# Fitting a nanobody to a DUF7668 domain-containing protein

This site on the DUF7668 domain-containing protein mixes oily leucines and methionines with lysines, histidines and amide side chains. Covering nonpolar surface generally helps a complex form, while taking water away from polar groups costs energy, and a binder here has to deal with both. The structures and binding effects below are all computed predictions and may be mistaken.

Target sequence: MIEDVVRQIVLLLVHGEFEKLENMKMLGPSTREEYALALQNYLRGREVLCEPPPEAFSQLEVDKTRDAKRWRVDFDLWTDRGRSDLTAQIYVEEVSPGVGHGVLYDLRVL

Starting nanobody (VHH): QVQLVESGGGLVQAGGSLRLSCAASGSISTSDFAGWYRQAPGKQRELVAAILGSGSIIYADSVKGRFTLSRDNAKNTVYLQMNSLKPEDTAVYYCNVGLVDDYWGQGTQVTVSS

The predicted pose of the binder on its target:
């Protein structure tokens, strides 16, 4: 559940599929242009986002939110230079038994 | 490579029903995304409904409660059951399978007459 949701968001993000993220209701409070700009500012044309190794998705650090309604996942993105300090902050909620939905909340250097 | 064959479109009266099918040449049960988009003349293509690899199902607000997406893994087929059709649902409907390396059907016309 959580692993699959995080992988979907991260892969769409890595491949610049912001319209698909928006259509799938996976973007948080910022516009798709703001998320794209945040990536551009970090990458500075010097690095390229890359798909993470599969084990990055199997080793998630998952925290329950204070209201216990969602999970929070901080996922470090990967570039052609390896694991980066640019972190995707993702919330996941269970929308029916065993079925999750995720939202990219923020992109931050942590 | 995955080939997608759409069927089930056509002309229907307002209030009627249609069932669209998207049969894939390969397995869609392991796909991260399978769903339907539509595009009316002069409008941007919009997502109608999708099932994600997580099992989550998403509907556009305009079709929620009227349309039902389902998947038959044995037949490698995604279905869109469209009930209570309105003239505003008139569009070419496209099947889309895959997340980033995705495939598109050729489109099937749905026309809802008043």
């Amino acid at each position: 559940m959580i692993e699959d949701v995080v992988r979907q968001i991260v892969l769409l993000l890595v491949h610049g599929e912001f319209e698909k993220l928006e259509n799938m209701k996976m973007l948080g409070p910022s516009t798709r242009e703001e998320y794209a700009l945040a990536l551009q500012n970090y990458l500075r044309g010097r690095e390229v986002l890359c798909e993470p190794p599969p084990e990055a998705f199997s080793q998630l650090e998952v925290d329950k939110t204070r209201d216990a309604k969602r999970w929070r996942v901080d996922f470090d993105l990967w570039t052609d230079r390896g694991r980066s300090d640019l972190t995707a902050q993702i919330y996941v909620e269970e929308v029916s038994p065993g079925v999750g939905h995720g939202v990219l909340y923020d992109l931050r250097v942590l | 490579q995955v080939q997608l064959v759409e069927s089930g479109g056509g002309l229907v009266q307002a209030g009627g029903s249609l069932r669209l099918s998207c049969a894939a040449s390969g397995s869609i049960s392991t796909s991260d995304f399978a769903g339907w988009y539509r595009q009316a003349p002069g409008k941007q293509r919009e997502l109608v409904a999708a099932i994600l690899g997580s099992g989550s199902i998403i509907y556009a607000d305009s079709v929620k409660g009227r349309f039902t997406l389902s998947r038959d893994n044995a037949k490698n087929t995604v279905y869109l059951q469209m009930n209570s059709l309105k003239p505003e649902d008139t569009a070419v409907y496209y099947c889309n399978v895959g997340l980033v390396d995705d495939y598109w059907g050729q489109g099937t016309q749905v026309t809802v007459s008043s």

Residues are numbered sequentially along each chain, not by an antibody scheme. Each variant is built on the working design, the best so far, and compared with it.

## 1. S54P/Y59E

What do proline and glutamate do in the binder's CDR2 loop?

S54P/Y59E ranks better and becomes the working design. Binder Ser54 had a hydrogen bond to the backbone of target Gly100, and binder Tyr59 grazed target Lys25. Neither replacement keeps a lasting contact, but binder Ala50 now meets target Met24, and binder Leu52 reaches target Gln8 and Met26. The loop may settle differently, though neither mutation can be credited alone.

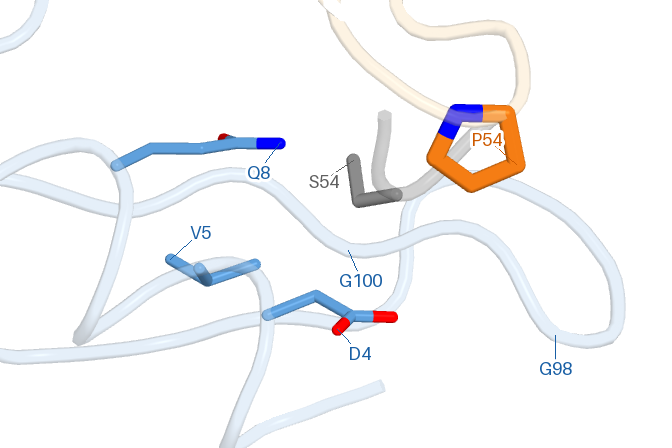
S54P near target Asp4, Val5, Gln8, Gly98 and Gly100, with the old side chain gray, the new one orange and target residues blue. Each close-up shows one of several predicted models, with close polar atoms joined by dashes; the text counts only contacts that most of the models share.

## 2. F33Y/G98D

How do an added hydroxyl and an added acid fare near target Lys20?

F33Y/G98D is predicted to bind more weakly. Binder Phe33 lay against target Lys20 and Met24, and the backbone of binder Gly98 hydrogen-bonded to that lysine. The variant cannot be placed reliably, so contacts do not reveal which mutation is responsible.

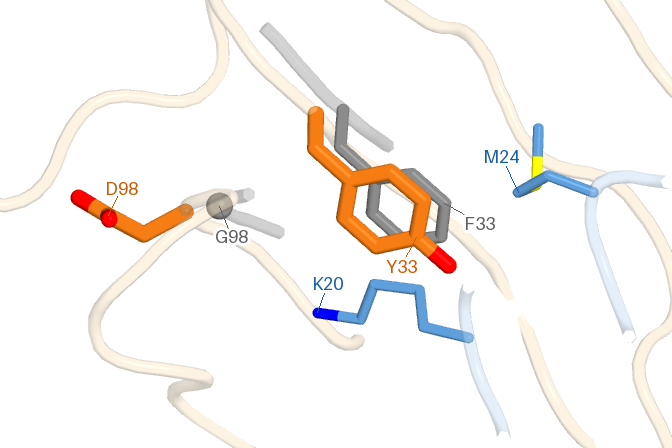
F33Y/G98D with target Lys20 and Met24.

## 3. L52F

What happens when binder Leu52 becomes aromatic?

Computed binding goes down with L52F. The ring touches target Gln8, Met24 and Met26, just as leucine did, but binder Ala50 loses target Met24. The bulkier side chain may hold its neighbor away without finding a new partner.

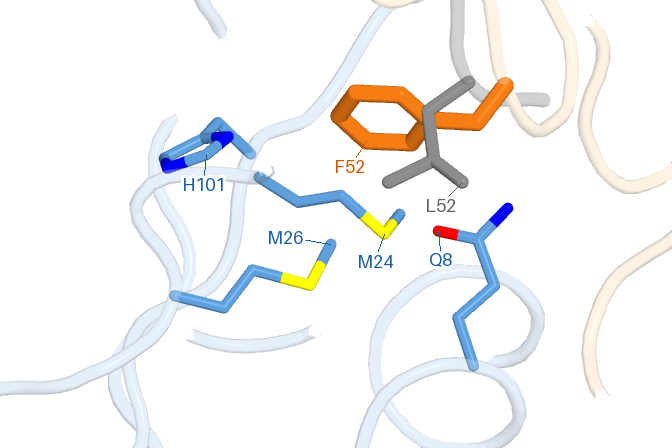
L52F with target Gln8, Met24, Met26 and His101.

## 4. L99D

What does an acid do in place of Leu99 in the binder's CDR3?

L99D ranks far worse. The leucine rested against target Gln8, Leu11 and Leu12, with its backbone hydrogen-bonded to target Lys20. With aspartate, no dependable binding arrangement emerges. A carboxylate is probably costly to bury against two leucines, which cannot replace its bonds to water.

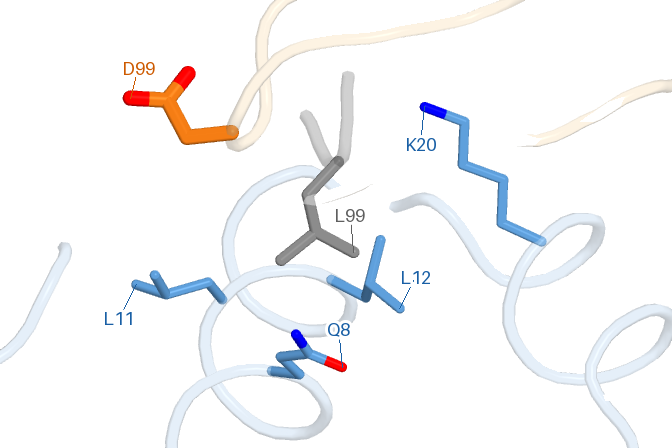
L99D with target Gln8, Leu11, Leu12 and Lys20.

## 5. G55R

How does arginine compare with binder Gly55?

G55R is predicted to be neutral and is not kept. Glycine only brushed target Val99, whereas arginine lies against it. The added contact may be offset by the cost of restraining a long, flexible side chain.

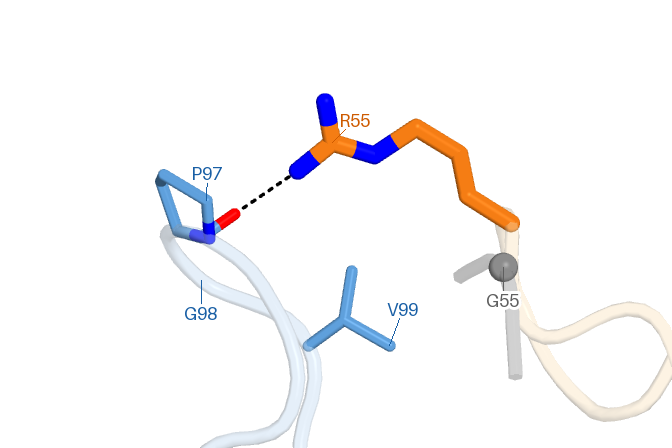
G55R with target Pro97, Gly98 and Val99.

## 6. F33Y/L52E

What if binder positions 33 and 52 both become more polar?

F33Y/L52E is predicted to be strongly deleterious. Binder Phe33 covered target Lys20 and Met24, and binder Leu52 touched target Gln8, Met24 and Met26. The variant's placement is uncertain. Putting charge against methionines is a plausible cost, but the tyrosine may also contribute.

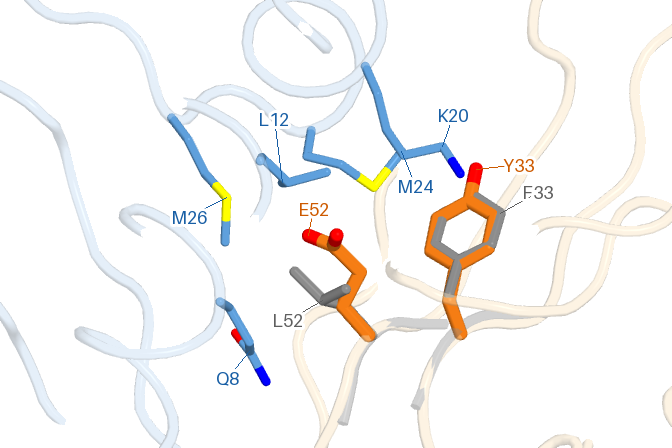
F33Y/L52E laid onto the earlier design's pose, with target Gln8, Leu12, Lys20, Met24 and Met26.

## 7. P54G

What follows from exchanging rigid binder Pro54 for glycine?

P54G is predicted to bind much more tightly and becomes the working design. Proline had no persistent contact, and glycine only skims target Gln8 and Val99. The larger changes lie elsewhere: binder Phe33 gains target Gln8, Leu12 and Met26, while binder Leu52 gives up target Gln8 and Met26. Binder Gly98 also loses its backbone hydrogen bond to target Lys20.

Glycine allows backbone angles that proline forbids, so it may let CDR2 shift and the Phe33 ring in CDR1 seat more fully.

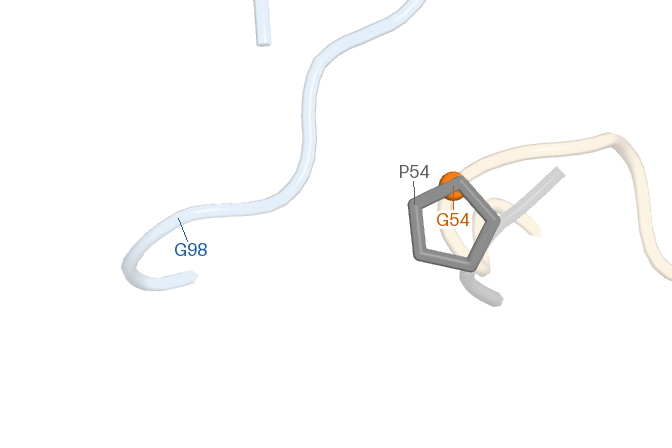
P54G with target Gly98.

## 8. V100I

What difference does one more carbon make at binder Val100?

V100I ranks worse. Isoleucine keeps valine's contacts with target Leu11 and His15 and adds target Leu12. Binder Gly98 recovers its backbone hydrogen bond to target Lys20, but binder Gly53 loses one to target Gln8. The extra bulk may nudge the binder into a less favorable position.

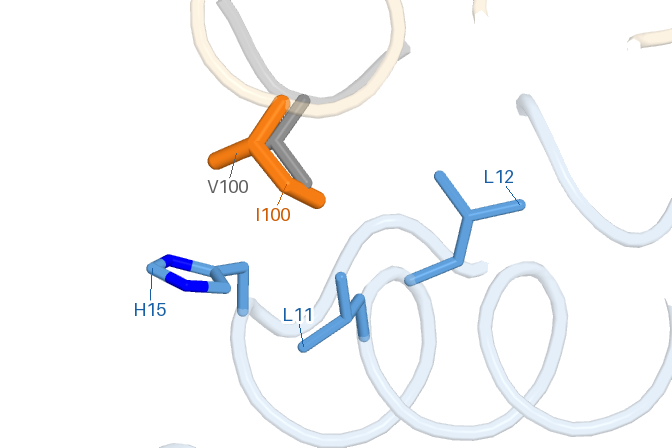
V100I with target Leu11, Leu12 and His15.

## 9. L99G

What happens without a side chain at binder position 99?

Computed binding goes down sharply with L99G. Glycine has nothing to replace leucine's cover over target Gln8, Leu11 and Leu12, and the modelled complex is unreliable. Since no charge is introduced this time, the result suggests that the leucine's nonpolar bulk matters in itself.

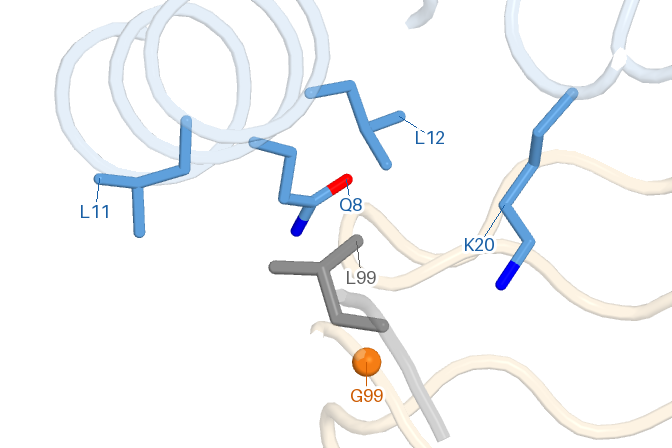
L99G laid onto the earlier design's pose, with target Gln8, Leu11, Leu12 and Lys20.

## 10. V100K

How does a positive charge fare at binder position 100?

V100K is predicted to bind far more weakly. Lysine retains target His15 but loses target Leu11, and binder Phe33 withdraws from target Gln8, Leu12 and Met26. Binder Asn96 and the backbone of binder Gly98 gain hydrogen bonds to target Lys20, which apparently do not repay the lost packing.

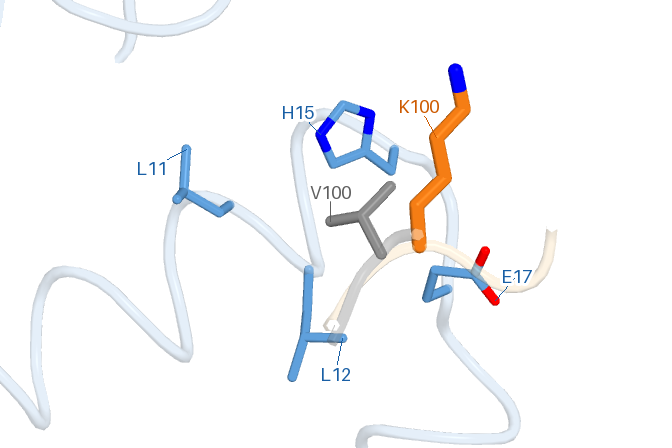
V100K with target Leu11, Leu12, His15 and Glu17.

## 11. F33L/G54F

What if the binder gives up a ring at position 33 and takes one at 54?

F33L/G54F is predicted to be deleterious. Binder Leu33 keeps target Gln8, Lys20 and Met24 but misses Leu12 and Met26. Binder Phe54 makes only glancing contact with target Asp4, and the backbone bond from binder Gly53 to target Gln8 disappears. Leucine's shorter reach, the loss of glycine's freedom, or both could be responsible.

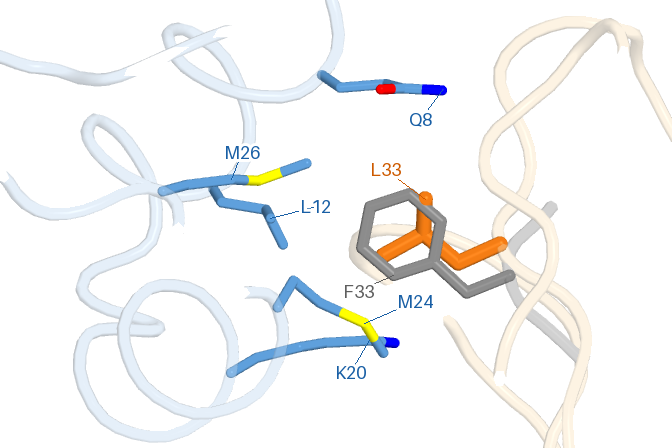
F33L with target Gln8, Leu12, Lys20, Met24 and Met26.

## 12. L52Q

How does an amide compare with binder Leu52?

L52Q ranks worse. Leucine sat against target Met24. Glutamine instead hydrogen-bonds to that residue's backbone and to target His101, and touches target Met26. A backbone hydrogen bond also forms between binder Gly54 and target Gly100. Polar groups must give up bonds to water to make such links, so the exchange may be worth less than leucine's nonpolar contact.

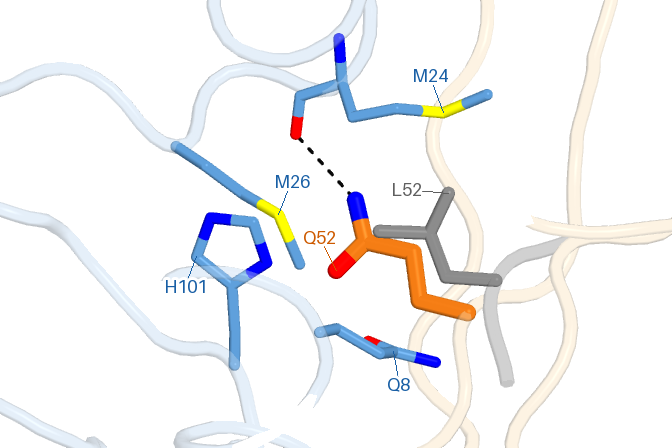
L52Q with target Gln8, Met24, Met26 and His101.

## 13. S56A

What comes of removing the hydroxyl from binder Ser56?

Computed binding goes up with S56A, which joins the working design. Serine's hydrogen bond to target His101 gives way to a simple contact between alanine and the same residue. A methyl group may fill this spot at a lower cost in shed water than a hydroxyl.

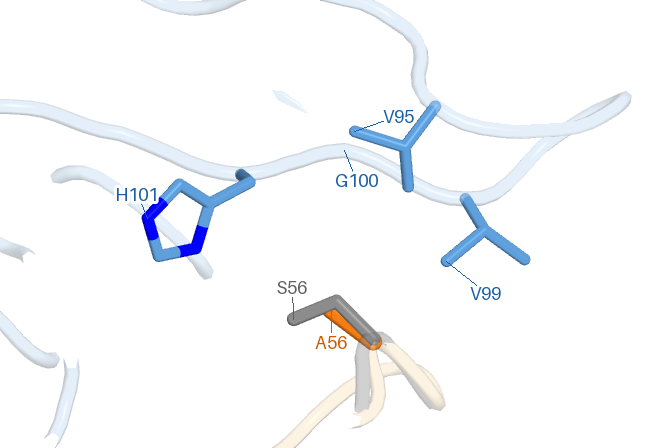
S56A with target Val95, Val99, Gly100 and His101.

## 14. F33M/G55I

What do methionine at binder position 33 and isoleucine at 55 do together?

F33M/G55I ranks far worse. Binder Phe33 spanned target Gln8, Leu12, Lys20, Met24 and Met26, while binder Gly55 lightly touched target Val99. The variant yields no trustworthy arrangement. Methionine lacks the flat ring and isoleucine restricts the backbone, but their effects cannot be separated.

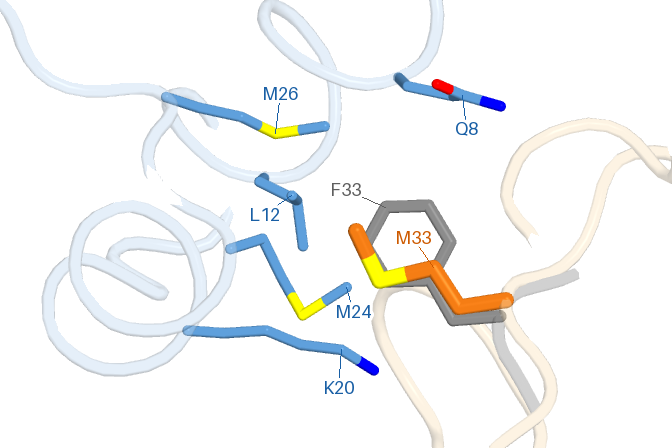
F33M with target Gln8, Leu12, Lys20, Met24 and Met26.

## 15. V100I

How does isoleucine at position 100 fare now that the binder carries Ala56?

V100I is predicted to be neutral here, and valine stays. Isoleucine again adds target Leu12 to the contacts with Leu11 and His15. This time binder Gly53 does not lose its bond to target Gln8, which may explain the milder outcome. In neither setting does the extra contact bring a predicted gain.

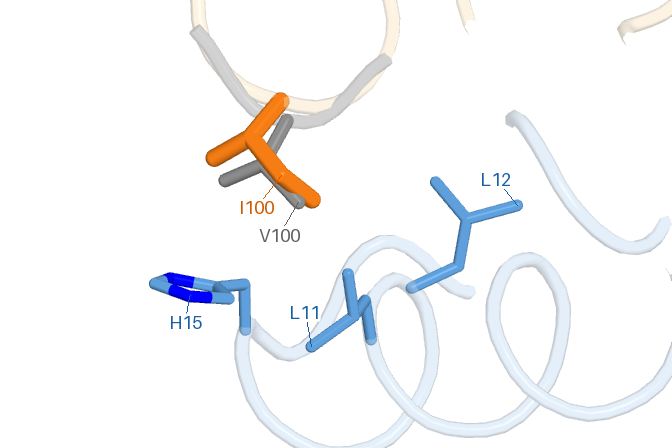
V100I with target Leu11, Leu12 and His15.

## 16. A56W

What happens when binder Ala56 grows into tryptophan?

A56W is predicted to bind much more weakly. Tryptophan keeps target His101 and extends to target Lys25 and Val95, but binder Gly53 loses its backbone hydrogen bond to target Gln8. Making room for the large ring may lever CDR2 out of place.

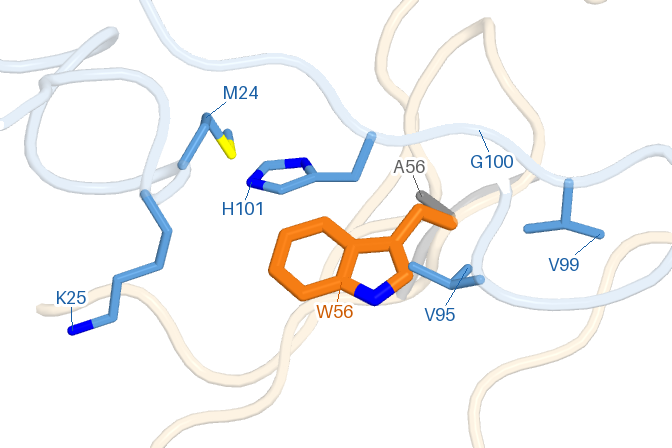
A56W with target Met24, Lys25, Val95, Val99, Gly100 and His101.

## 17. G55R

What does arginine do between binder Gly54 and Ala56?

G55R is now predicted to be strongly deleterious. Arginine again leans on target Val99, but binder Phe33 loses target Gln8, Leu12 and Met26. Binder Leu52 returns to target Gln8 and Met26, and binder Gly98 bonds to target Lys20 again.

This reverses the rearrangement that accompanied P54G. The same mutation may have been neutral earlier because the binder's Phe33 did not yet have those contacts to lose.

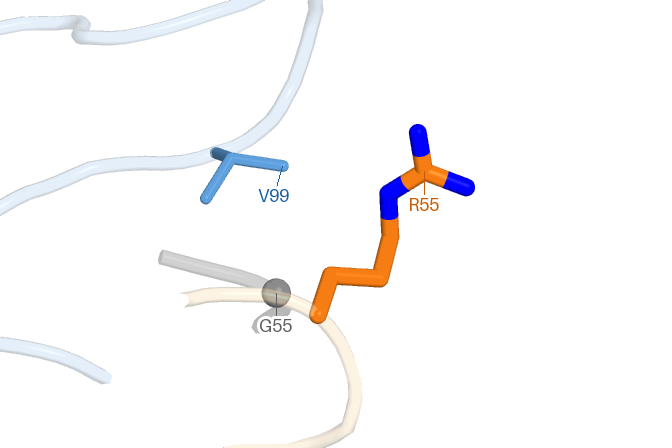
G55R with target Val99.

## 18. L99I/V100K

How do isoleucine and lysine fare side by side in the binder's CDR3?

Computed binding goes down steeply with L99I/V100K. Binder Ile99 keeps target Leu11 and Leu12 but lacks leucine's contact with target Gln8 and its backbone bond to target Lys20. Binder Lys100 holds only target His15, and binder Phe33 loses target Gln8, Leu12 and Met26.

In exchange, binder Asp32 forms a salt bridge with target Arg7, binder Leu52 touches target Gln8, and binder Asn96 hydrogen-bonds to target Lys20. V100K alone showed similar losses, so the effect of L99I remains unclear.

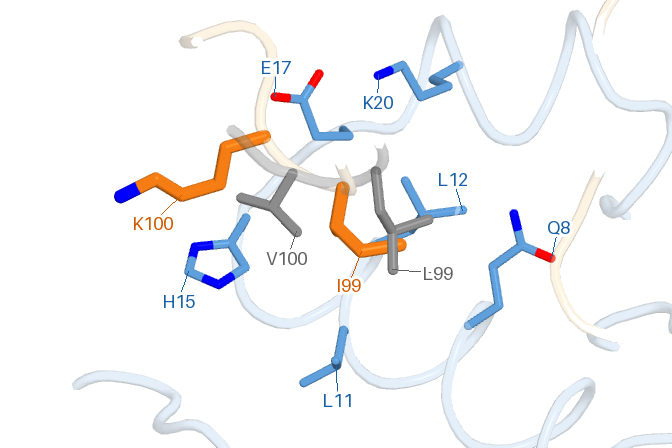
L99I/V100K with target Gln8, Leu11, Leu12, His15, Glu17 and Lys20.

## The final design

The best design is variant 13, which carries S54G/S56A/Y59E relative to the start. It ranks far better than the starting nanobody, and its interface is predicted with confidence.

Final sequence: QVQLVESGGGLVQAGGSLRLSCAASGSISTSDFAGWYRQAPGKQRELVAAILGGGAIIEADSVKGRFTLSRDNAKNTVYLQMNSLKPEDTAVYYCNVGLVDDYWGQGTQVTVSS

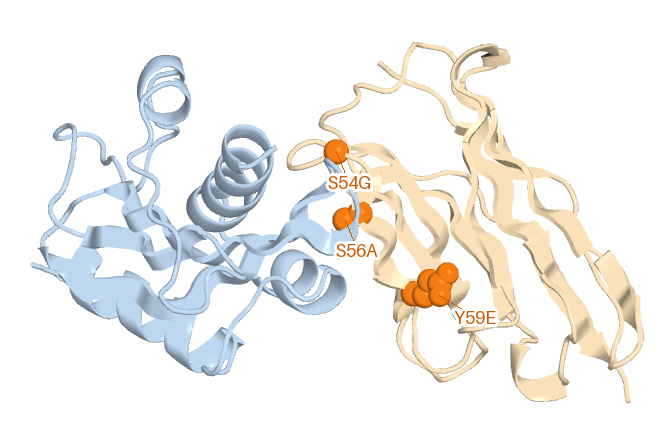
The whole final complex, with the target pale blue, the binder pale orange and side chains that differ from the start as orange spheres.

## What does this target want from a binder?

The predictions favor a closely fitted nonpolar core. Binder Phe33 spans target Gln8, Leu12, Lys20, Met24 and Met26. Every variant replacing it ranks worse, although each also carries a second mutation. Binder Leu99 covers target Gln8, Leu11 and Leu12, and binder Val100 suffices against target Leu11 and His15. Around target Met24 sit binder Leu47, Ala50, Leu52 and Ile58, with leucine preferred to phenylalanine or glutamine at 52.

In the binder's CDR2, the predictions favor small residues: glycine at 54 and 55, and alanine at 56 against target His101. Polar links complete the modelled interface. The backbones of binder Gly53 and Leu99 bond to target Gln8 and Lys20 respectively, and binder Asp102, which is never varied, forms a salt bridge with that lysine. The separate value of binder Glu59 is unknown.

The predictions disfavor charge at binder positions 99 and 100, removal of the Leu99 side chain, and bulk at 55 or 56 in the final loop. They also disfavor extra hydrogen bonds or contacts that come at the expense of the nonpolar core, especially the broad reach of binder Phe33.